The target was an ArsR family transcriptional regulator from Halobacteria.

Target sequence (residues cited without a prefix): MTDQGRKSSGEFESKVTDEDVLAVLEDAETPVLTAGLVAEELPVTSKAVYYRLRNLHDEGRVGQLEVGARAVVWWSTDESE

Starting antibody Fv (heavy chain H: and light chain L:, each numbered sequentially): VH: QVQLQQPGAEVVKPGASVRLSCKASGYTFTTYFFNWVKQRPGQGLEWIGNIFPFLGVINHNEKFKSKATLTADTSSSTAYMQLSSLTSDDSAVYYCARSAVRKRPRDYWGQGTTLTVSS VL: DVQMTQSPASLSVSVGETVTITCRASENIDELDAWYQQKQGKSPQLLVYATSKLAAGVPSRFSGSGSGTQYSLKINSLQSEDFGSYYCQHSKNALWTFGSGTKLEIK

A model of the two together, with the target as the first chain:
Amino acid sequence: MTDQGRKSSGEFESKVTDEDVLAVLEDAETPVLTAGLVAEELPVTSKAVYYRLRNLHDEGRVGQLEVGARAVVWWSTDESE
Amino acid sequence: QVQLQQPGAEVVKPGASVRLSCKASGYTFTTYFFNWVKQRPGQGLEWIGNIFPFLGVINHNEKFKSKATLTADTSSSTAYMQLSSLTSDDSAVYYCARSAVRKRPRDYWGQGTTLTVSS
Amino acid sequence: DVQMTQSPASLSVSVGETVTITCRASENIDELDAWYQQKQGKSPQLLVYATSKLAAGVPSRFSGSGSGTQYSLKINSLQSEDFGSYYCQHSKNALWTFGSGTKLEIK
């Protein structure tokens, strides 16, 4: 029970939106980030960020590239280099 | 402006090792791939491998995995390739080239280093 | 993995002619990442990216096309400065593969 008391009788809803994730990508000093680096700026796990990034990718709002073993980098498609 | 600076020529003896350098300027060094490409006289282009300094990831063409060692020094914005156990087959022009993660026209090439392996 | 085979390997043509160079991938690819031109003694220069988009400053007599396993570079009305070697290039997960090359000689 390290989170906000998730499973007793109440449920904690995520407060992070797709726009929050996009803003982290767009405000970053680097042109790309990993899901873990995005999660450092948001009150969610890197796993939750990864699923949001996957959904944003399916919508065409972020790009992705697998680099080496198990590392994936992400960027906003609206961001200029 | 983006620049990739390579020494023009190196002459080395068979059996030795050499470290080729590619000094980058004009951009954020860590967030682009540095590619190395071999071209023997009158031959085509052969990709050797790359390094992505942001994550410390190195990729090799399997053909060159034991021949080439790729490193980067972020403090000097310099990518390096060490070639070991040199033979005459290693005599070639070696290019470094930057590539972006995104598919954009951001590729830049150095002028190449001509390596001559000669007794 | 993916092999890129170019044809022809070489050809001689006259100024003003139209040339098509083809690049065949050993399997379907989403798009061809680049066509490069290399003049003797110089580093490769990007001509076309993303199958059909011209790089900055490239004359409109160059065009790229294709899909799947078949890609082409067309050069209309050749100029004397167009001689040299041409390479297609594919990138998969940042791993590069070059085509076998086409040497274009101007008569």
């Amino acid at each position: 029970m390290t989170d906000q008391g998730r499973k007793s009788s109440g449920e904690f809803e995520s407060k992070v939106t797709d726009e929050d994730v996009l803003a982290v990508l767009e405000d970053a000093e680097t042109p790309v980030l990993t899901a873990g680096l995005v999660a450092e700026e948001l009150p969610v796990t890197s796993k939750a960020v990864y699923y949001r990034l996957r959904n944003l990718h399916d919508e065409g709002r972020v790009g992705q590239l697998e680099v080496g073993a198990r590392a994936v980098v992400w960027w906003s498609t609206d961001e200029s280099e | 402006q983006v620049q990739l600076q390579q020494p023009g020529a190196e002459v080395v003896k068979p059996g030795a090792s050499v470290r080729l350098s590619c000094k980058a300027s004009g951009y954020t060094f860590t967030t682009y791939f540095f590619n190395w490409v071999k071209q023997r006289p009158g031959q085509g282009l052969e990709w050797i491998g790359n390094i992505f300094p942001f994550l410390g990831v190195i990729n090799h063409n399997e053909k060159f995995k034991s021949k080439a060692t790729l490193t980067a020094d972020t403090s000097s914005s310099t990518a390096y390739m060490q070639l070991s156990s040199l033979t005459s087959d290693d005599s070639a022009v070696y290019y470094c080239a930057r590539s972006a993660v995104r598919k954009r026209p951001r590729d830049y090439w150095g002028q190449g280093t001509t390596l001559t392996v000669s007794s | 993995d993916v092999q890129m085979t170019q044809s022809p390997a070489s050809l001689s043509v006259s100024v003003g002619e139209t040339v098509t160079i083809t690049c065949r991938a050993s399997e379907n690819i989403d798009e061809l990442d680049a066509w490069y031109q290399q003049k003797q003694g110089k580093s490769p220069q990007l001509l076309v990216y993303a199958t059909s988009k011209l790089a900055a400053g490239v004359p409109s007599r160059f065009s790229g096309s294709g899909s799947g396993t078949q890609y082409s570079l067309k050069i209309n009305s050749l100029q004397s400065e167009d001689f040299g070697s041409y390479y297609c290039q594919h990138s998969k997960n940042a791993l590069w593969t070059f085509g076998s090359g086409t040497k274009l000689e101007i008569k």

All structures and binding effects described here were computed, not measured.

The first variant combined H:F33S with L:N93P and was a poorer predicted binder than the starting design. H:F33 had packed against the target strand residues L65 and V67, while L:N93 had grazed L65 and E66. The variant could not be placed reliably on the target. Either the small, polar serine or the rigid proline may have unsettled its loop.

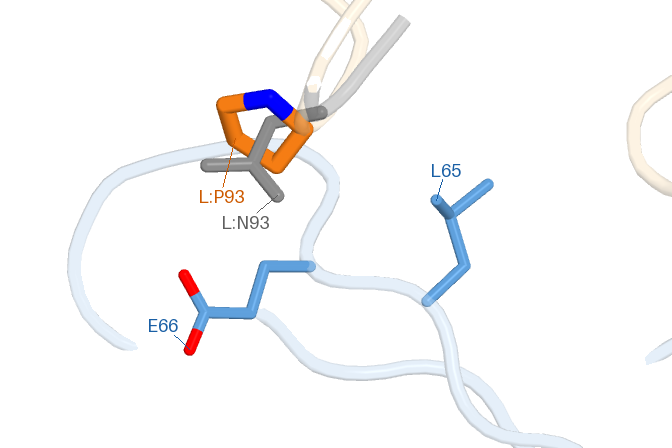
L:N93P is shown beside L65 and E66, with the old side chain gray, the new one orange and target residues blue. Dashes in these pictures mark polar contacts in a single prediction; only those that persist from model to model count as bonds in the text.

L:N93G, made alone, was predicted to strengthen binding. Glycine still only brushed L65 and E66, but neighboring L:A94 now packed against V67, and H:N59 gained a hydrogen bond to the V67 backbone. H:R102 lost its bond to the P31 backbone. Glycine's flexibility may have let CDR-L3 settle against the strand. This variant became the working design.

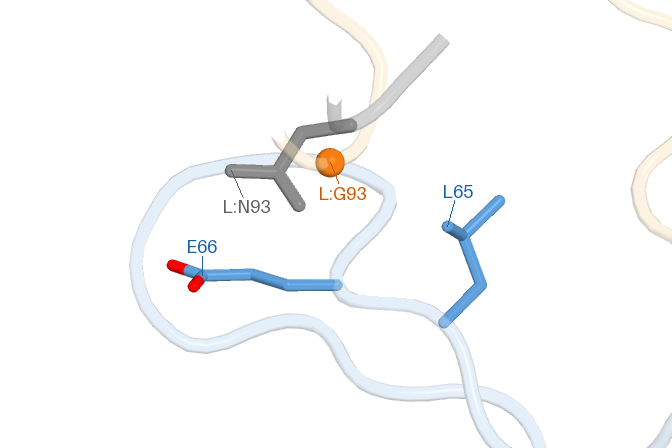
L:N93G is shown with target residues L65 and E66.

The pair H:F52Y and H:A100S was far inferior by the score. H:F52 had rested against V67, whereas H:A100 had made no lasting contact. Each mutation added only a hydroxyl group, and with no dependable model of the complex, the cause remained unclear.

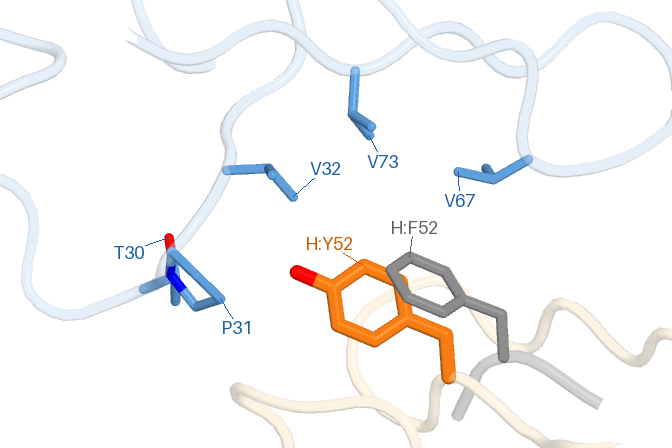
H:F52Y is shown among target residues T30, P31, V32, V67 and V73.

With H:T31P and H:F52L, the antibody was much less likely to bind, by the model. H:T31 had lain against the target loop at T30 and P31, and H:F52 against V67, but the variant had no convincing bound arrangement. Proline may have distorted CDR-H1, or leucine may have covered V67 less well than an aromatic ring.

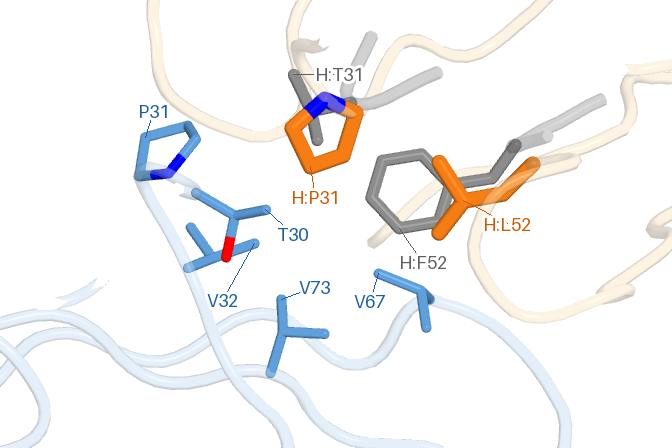
H:T31P and H:F52L appear with target residues including T30, P31 and V67.

A variant carrying H:T31H, H:F52Y and H:R106D was expected to be a stronger binder. Histidine kept the contact with P31 but not T30, tyrosine stayed against V67, and H:V101 lost its contact with W75. Position H:106 had no steady contact before or after. A histidine ring can sit favorably against proline, although no single mutation could be credited. Tyrosine was evidently acceptable here, which cast suspicion on H:A100S in the earlier pair. All three mutations entered the working design.

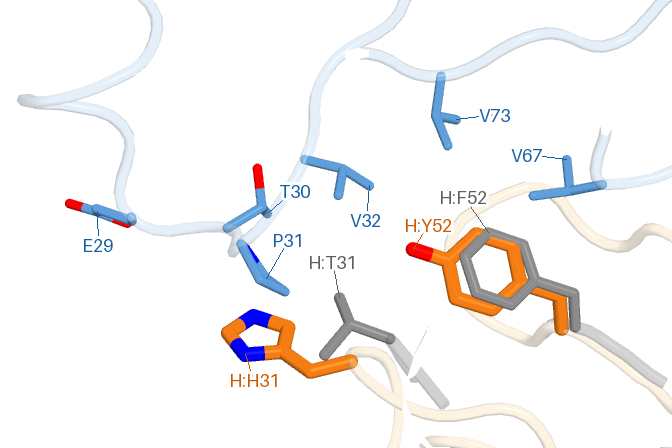
H:T31H and H:F52Y appear with target residues including T30, P31 and V67.

H:H31V alone was predicted to weaken binding greatly. Valine packed against P31 as histidine had, so the contacts did not explain the drop. Possibly this target loop suited a flat, polar ring better than a branched hydrocarbon.

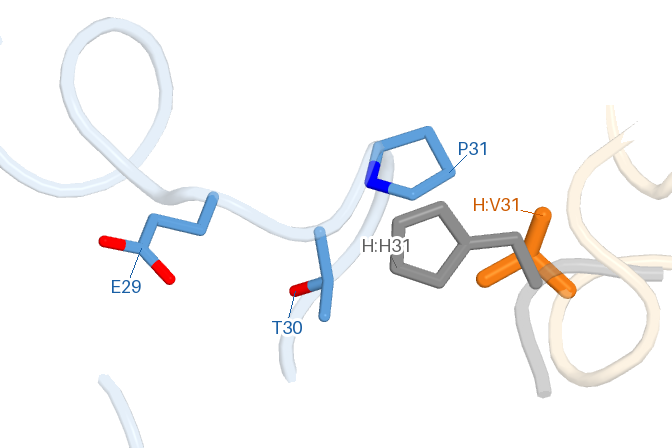
H:H31V is shown beside target residues E29, T30 and P31.

Combining H:H31V with L:D30N also gave a much poorer predicted binder. Valine again met P31, neither residue at L:30 engaged the target, and H:V101 regained W75. That extra packing apparently did not make up for replacing the histidine.

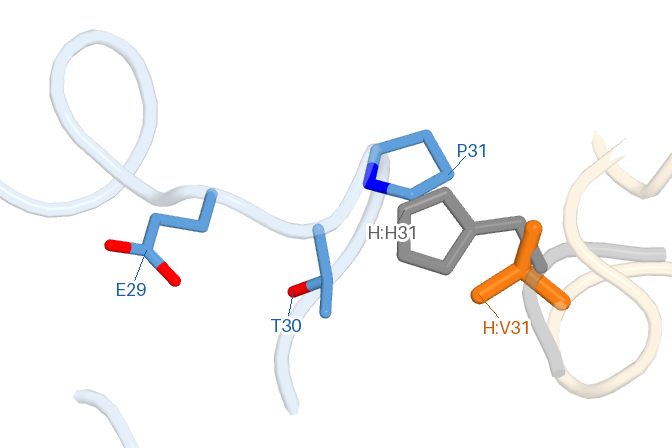
H:H31V in this variant is shown with target residues E29, T30 and P31.

The H:V57L variant was expected to be a far weaker binder. Valine had only skimmed V67, G68 and A71, whereas leucine packed against V67 and A71, and H:R102 recovered its bond to the P31 backbone. However, H:F33 lost L65, H:Y52 lost V67, and H:N59 lost its hydrogen bond to the V67 backbone. The longer side chain seemed to gain its contacts by displacing its neighbors from the strand.

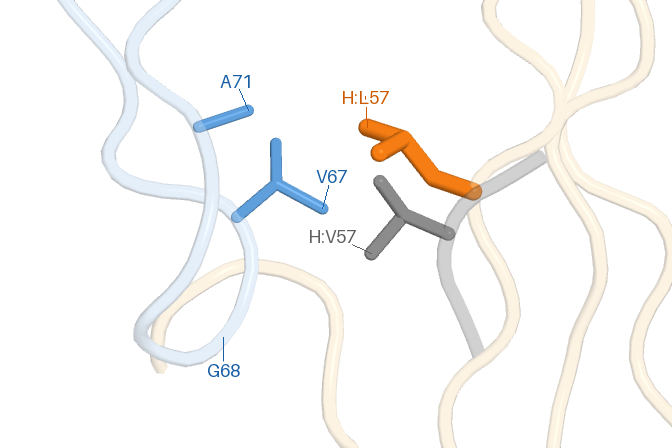
H:V57L is shown with target residues V67, G68 and A71.

Together, H:R104F and L:A94P left predicted binding about the same. Proline preserved alanine's packing against V67 and also reached E66, while H:104 held no contact as either arginine or phenylalanine. The added contact brought no evident net benefit, and neither mutation was kept.

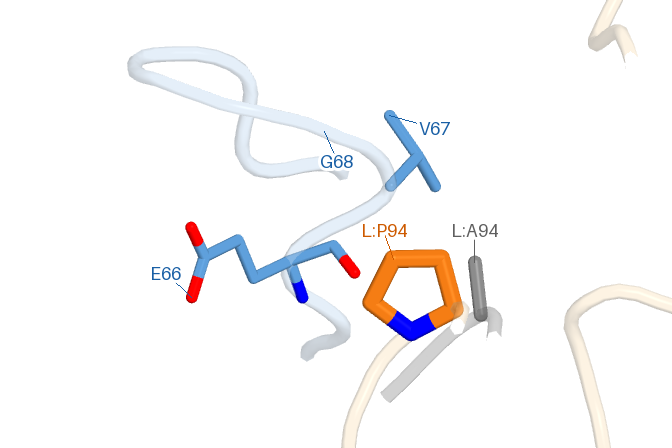
L:A94P is shown beside target residues E66, V67 and G68.

The combination of H:F33A, H:Y52D and H:V57I was far inferior by the score. The original side chains had all touched V67, H:V57 only lightly, and H:F33 had also covered L65. No trustworthy complex emerged. Removing both rings while placing a charge beside a hydrophobic patch was a plausible cause, but the effects could not be separated.

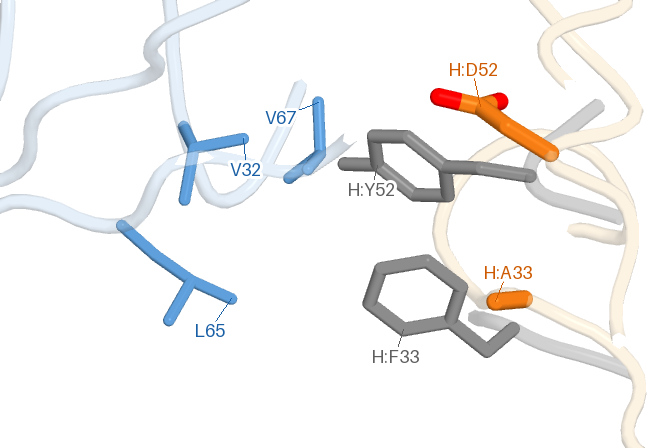
H:Y52D and H:F33A are overlaid on the working design's pose, with target residues V32, L65 and V67.

A variant with H:G56D, H:D107I and L:L32N was about as likely to bind as the working design, by the model. None of these positions made a persistent target contact before or after, which may explain why such different chemistry was tolerated. H:R102 regained its bond to the P31 backbone, but the mutations were not carried forward.

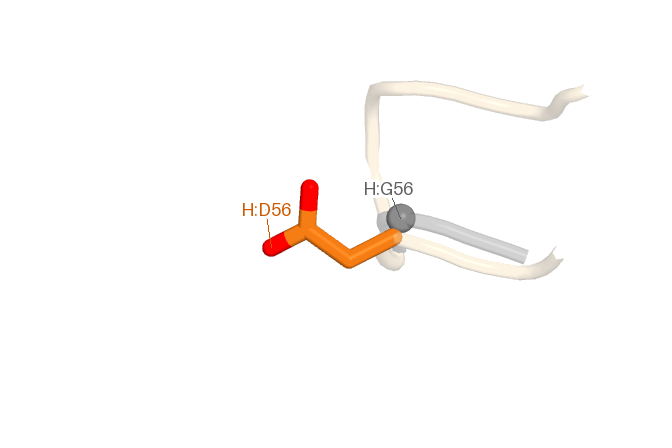
H:G56D is shown with no target residue near enough to draw.

H:S99V together with the reversion L:G93N was predicted to weaken binding sharply. H:S99 had made no steady contact, L:G93 had only brushed L65 and E66, and the variant's position on the target was uncertain. Restoring asparagine presumably surrendered the earlier gain from glycine, and valine may also have disturbed the shape of CDR-H3.

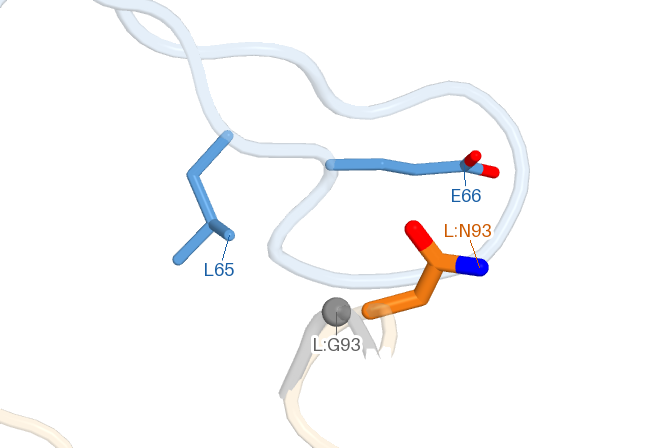
L:G93N is overlaid on the working design's pose, beside target residues L65 and E66.

On its own, H:D107I was roughly equivalent by the score. Neither aspartate nor isoleucine engaged the target, consistent with the neutral result when this mutation had two companions. The working design stayed as it was.

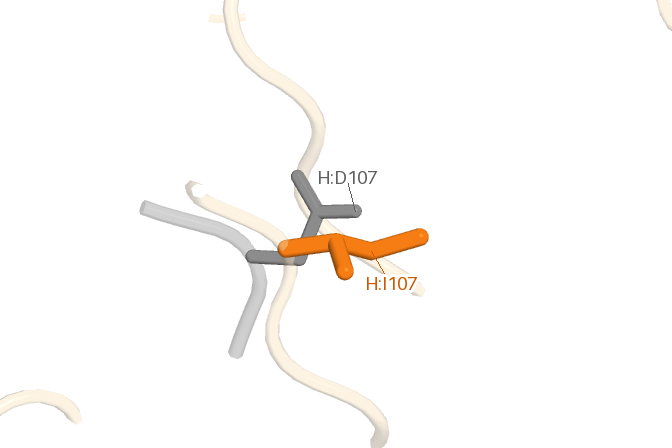
H:D107I is shown without target residues, none being close enough.

Pairing H:H31I with H:R102L produced a much poorer predicted binder. Isoleucine touched T30 as well as P31. Arginine had packed against V32 and W75 and hydrogen-bonded to the S76 backbone, whereas leucine kept only W75. Losing arginine's reach and polar tip was a likely cost, but isoleucine resembles the valine that had fared badly at H:31, so either mutation could have been responsible.

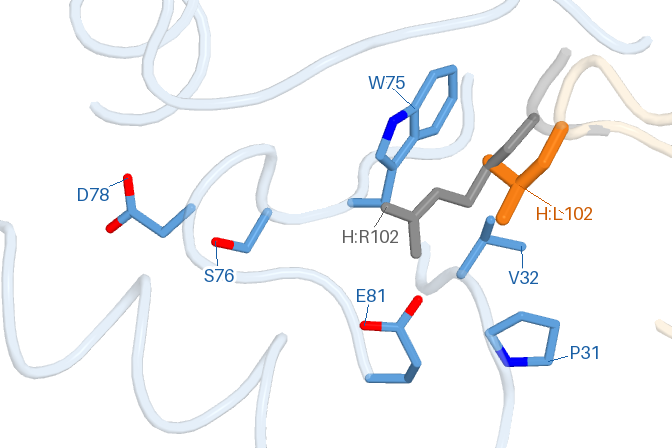
H:R102L appears with target residues including P31, V32, W75 and S76.

With H:N59F and L:A94M, the antibody was expected to be a far weaker binder. H:N59 had hydrogen-bonded to the V67 backbone and L:A94 had rested against the same residue, but the variant could not be positioned with any certainty. The phenylalanine side chain cannot make that bond, and methionine may have been too long for the space alanine occupied. Their separate effects remained unknown.

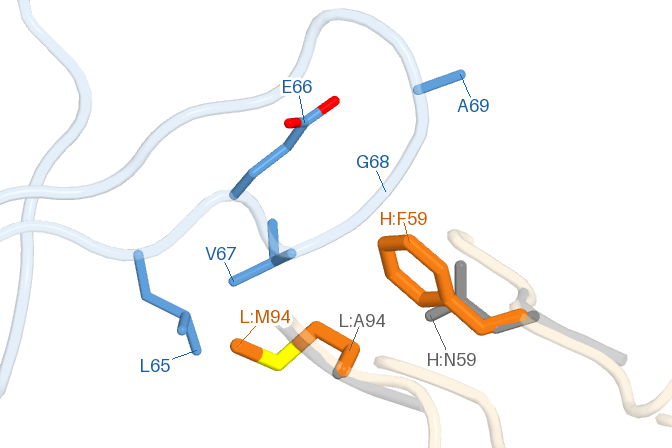
L:A94M and H:N59F are overlaid on the working design's pose, with target residues L65, E66, V67, G68 and A69.

The variant with H:F33L and L:E31K was a better predicted binder. Leucine gave up phenylalanine's packing against L65 and V67, position L:31 had no stable contact with either charge, and H:R102 gained packing against P31. The contacts did not clearly explain the improvement. A somewhat smaller hydrophobic residue may have let nearby loops settle, or lysine may have complemented the acidic target from a distance. Both mutations were kept.

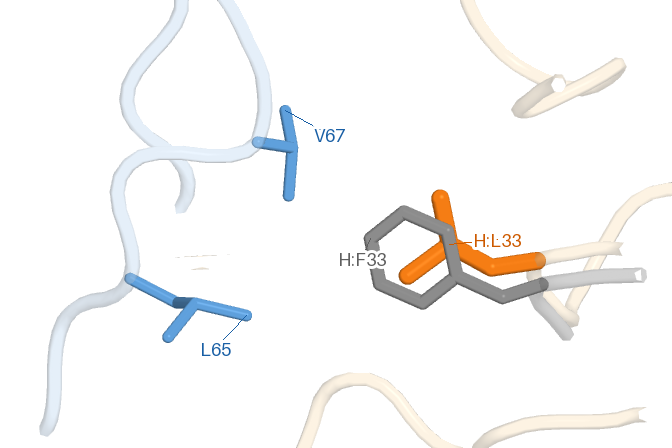
H:F33L is shown with target residues L65 and V67.

This last variant was the best overall and a far better predicted binder than the starting design, with a confidently modelled interface. It carried H:T31H, H:F33L, H:F52Y, H:R106D, L:E31K and L:N93G.

Final sequence: VH: QVQLQQPGAEVVKPGASVRLSCKASGYTFTHYLFNWVKQRPGQGLEWIGNIYPFLGVINHNEKFKSKATLTADTSSSTAYMQLSSLTSDDSAVYYCARSAVRKRPDDYWGQGTTLTVSS VL: DVQMTQSPASLSVSVGETVTITCRASENIDKLDAWYQQKQGKSPQLLVYATSKLAAGVPSRFSGSGSGTQYSLKINSLQSEDFGSYYCQHSKGALWTFGSGTKLEIK

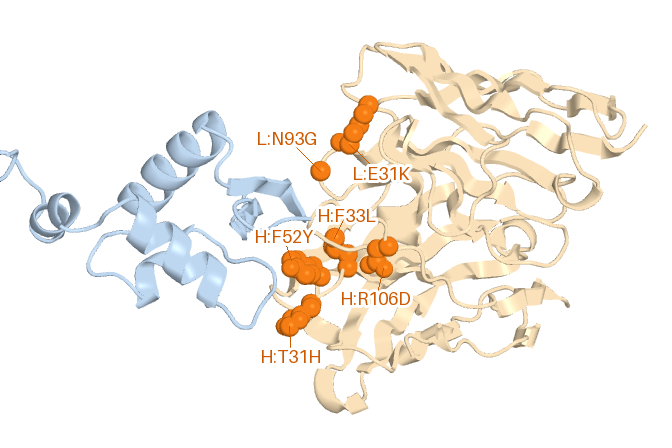
The final complex is shown with the target pale blue, the antibody pale orange and the side chains that differ from the start as orange spheres.

The predictions favored a binder that surrounded V67 on the target strand without crowding it. In the final model, aromatic H:Y52 lay against V67, H:N59 hydrogen-bonded to its backbone, and hydrophobic H:V101 spanned V32, L65 and V67. The small L:A94 also met V67 and made a backbone-to-backbone hydrogen bond with E66. Beside it, glycine at L:93 was the only mutation predicted to help when made alone.

Around the target loop at T30 and P31, the predictions favored histidine over valine at H:31. Nearby, hydrophobic H:F54 covered T30 and L37 and H:L55 met T34, although neither was varied. A long, positively charged side chain appeared to suit H:102, where arginine lay against P31, V32 and W75, bonded to the S76 backbone and formed a salt bridge with E79.

The clearest substitutions to avoid, by the model, were valine at H:31 and leucine at H:57. Serine or alanine at H:33, leucine or aspartate at H:52, phenylalanine at H:59, methionine at L:94 and the mutations at H:99, H:100 and H:102 were also suspect, but were tested only in combinations. Added contacts at a mutated position did not reliably improve predicted binding, and the fit of the neighboring residues seemed to matter at least as much.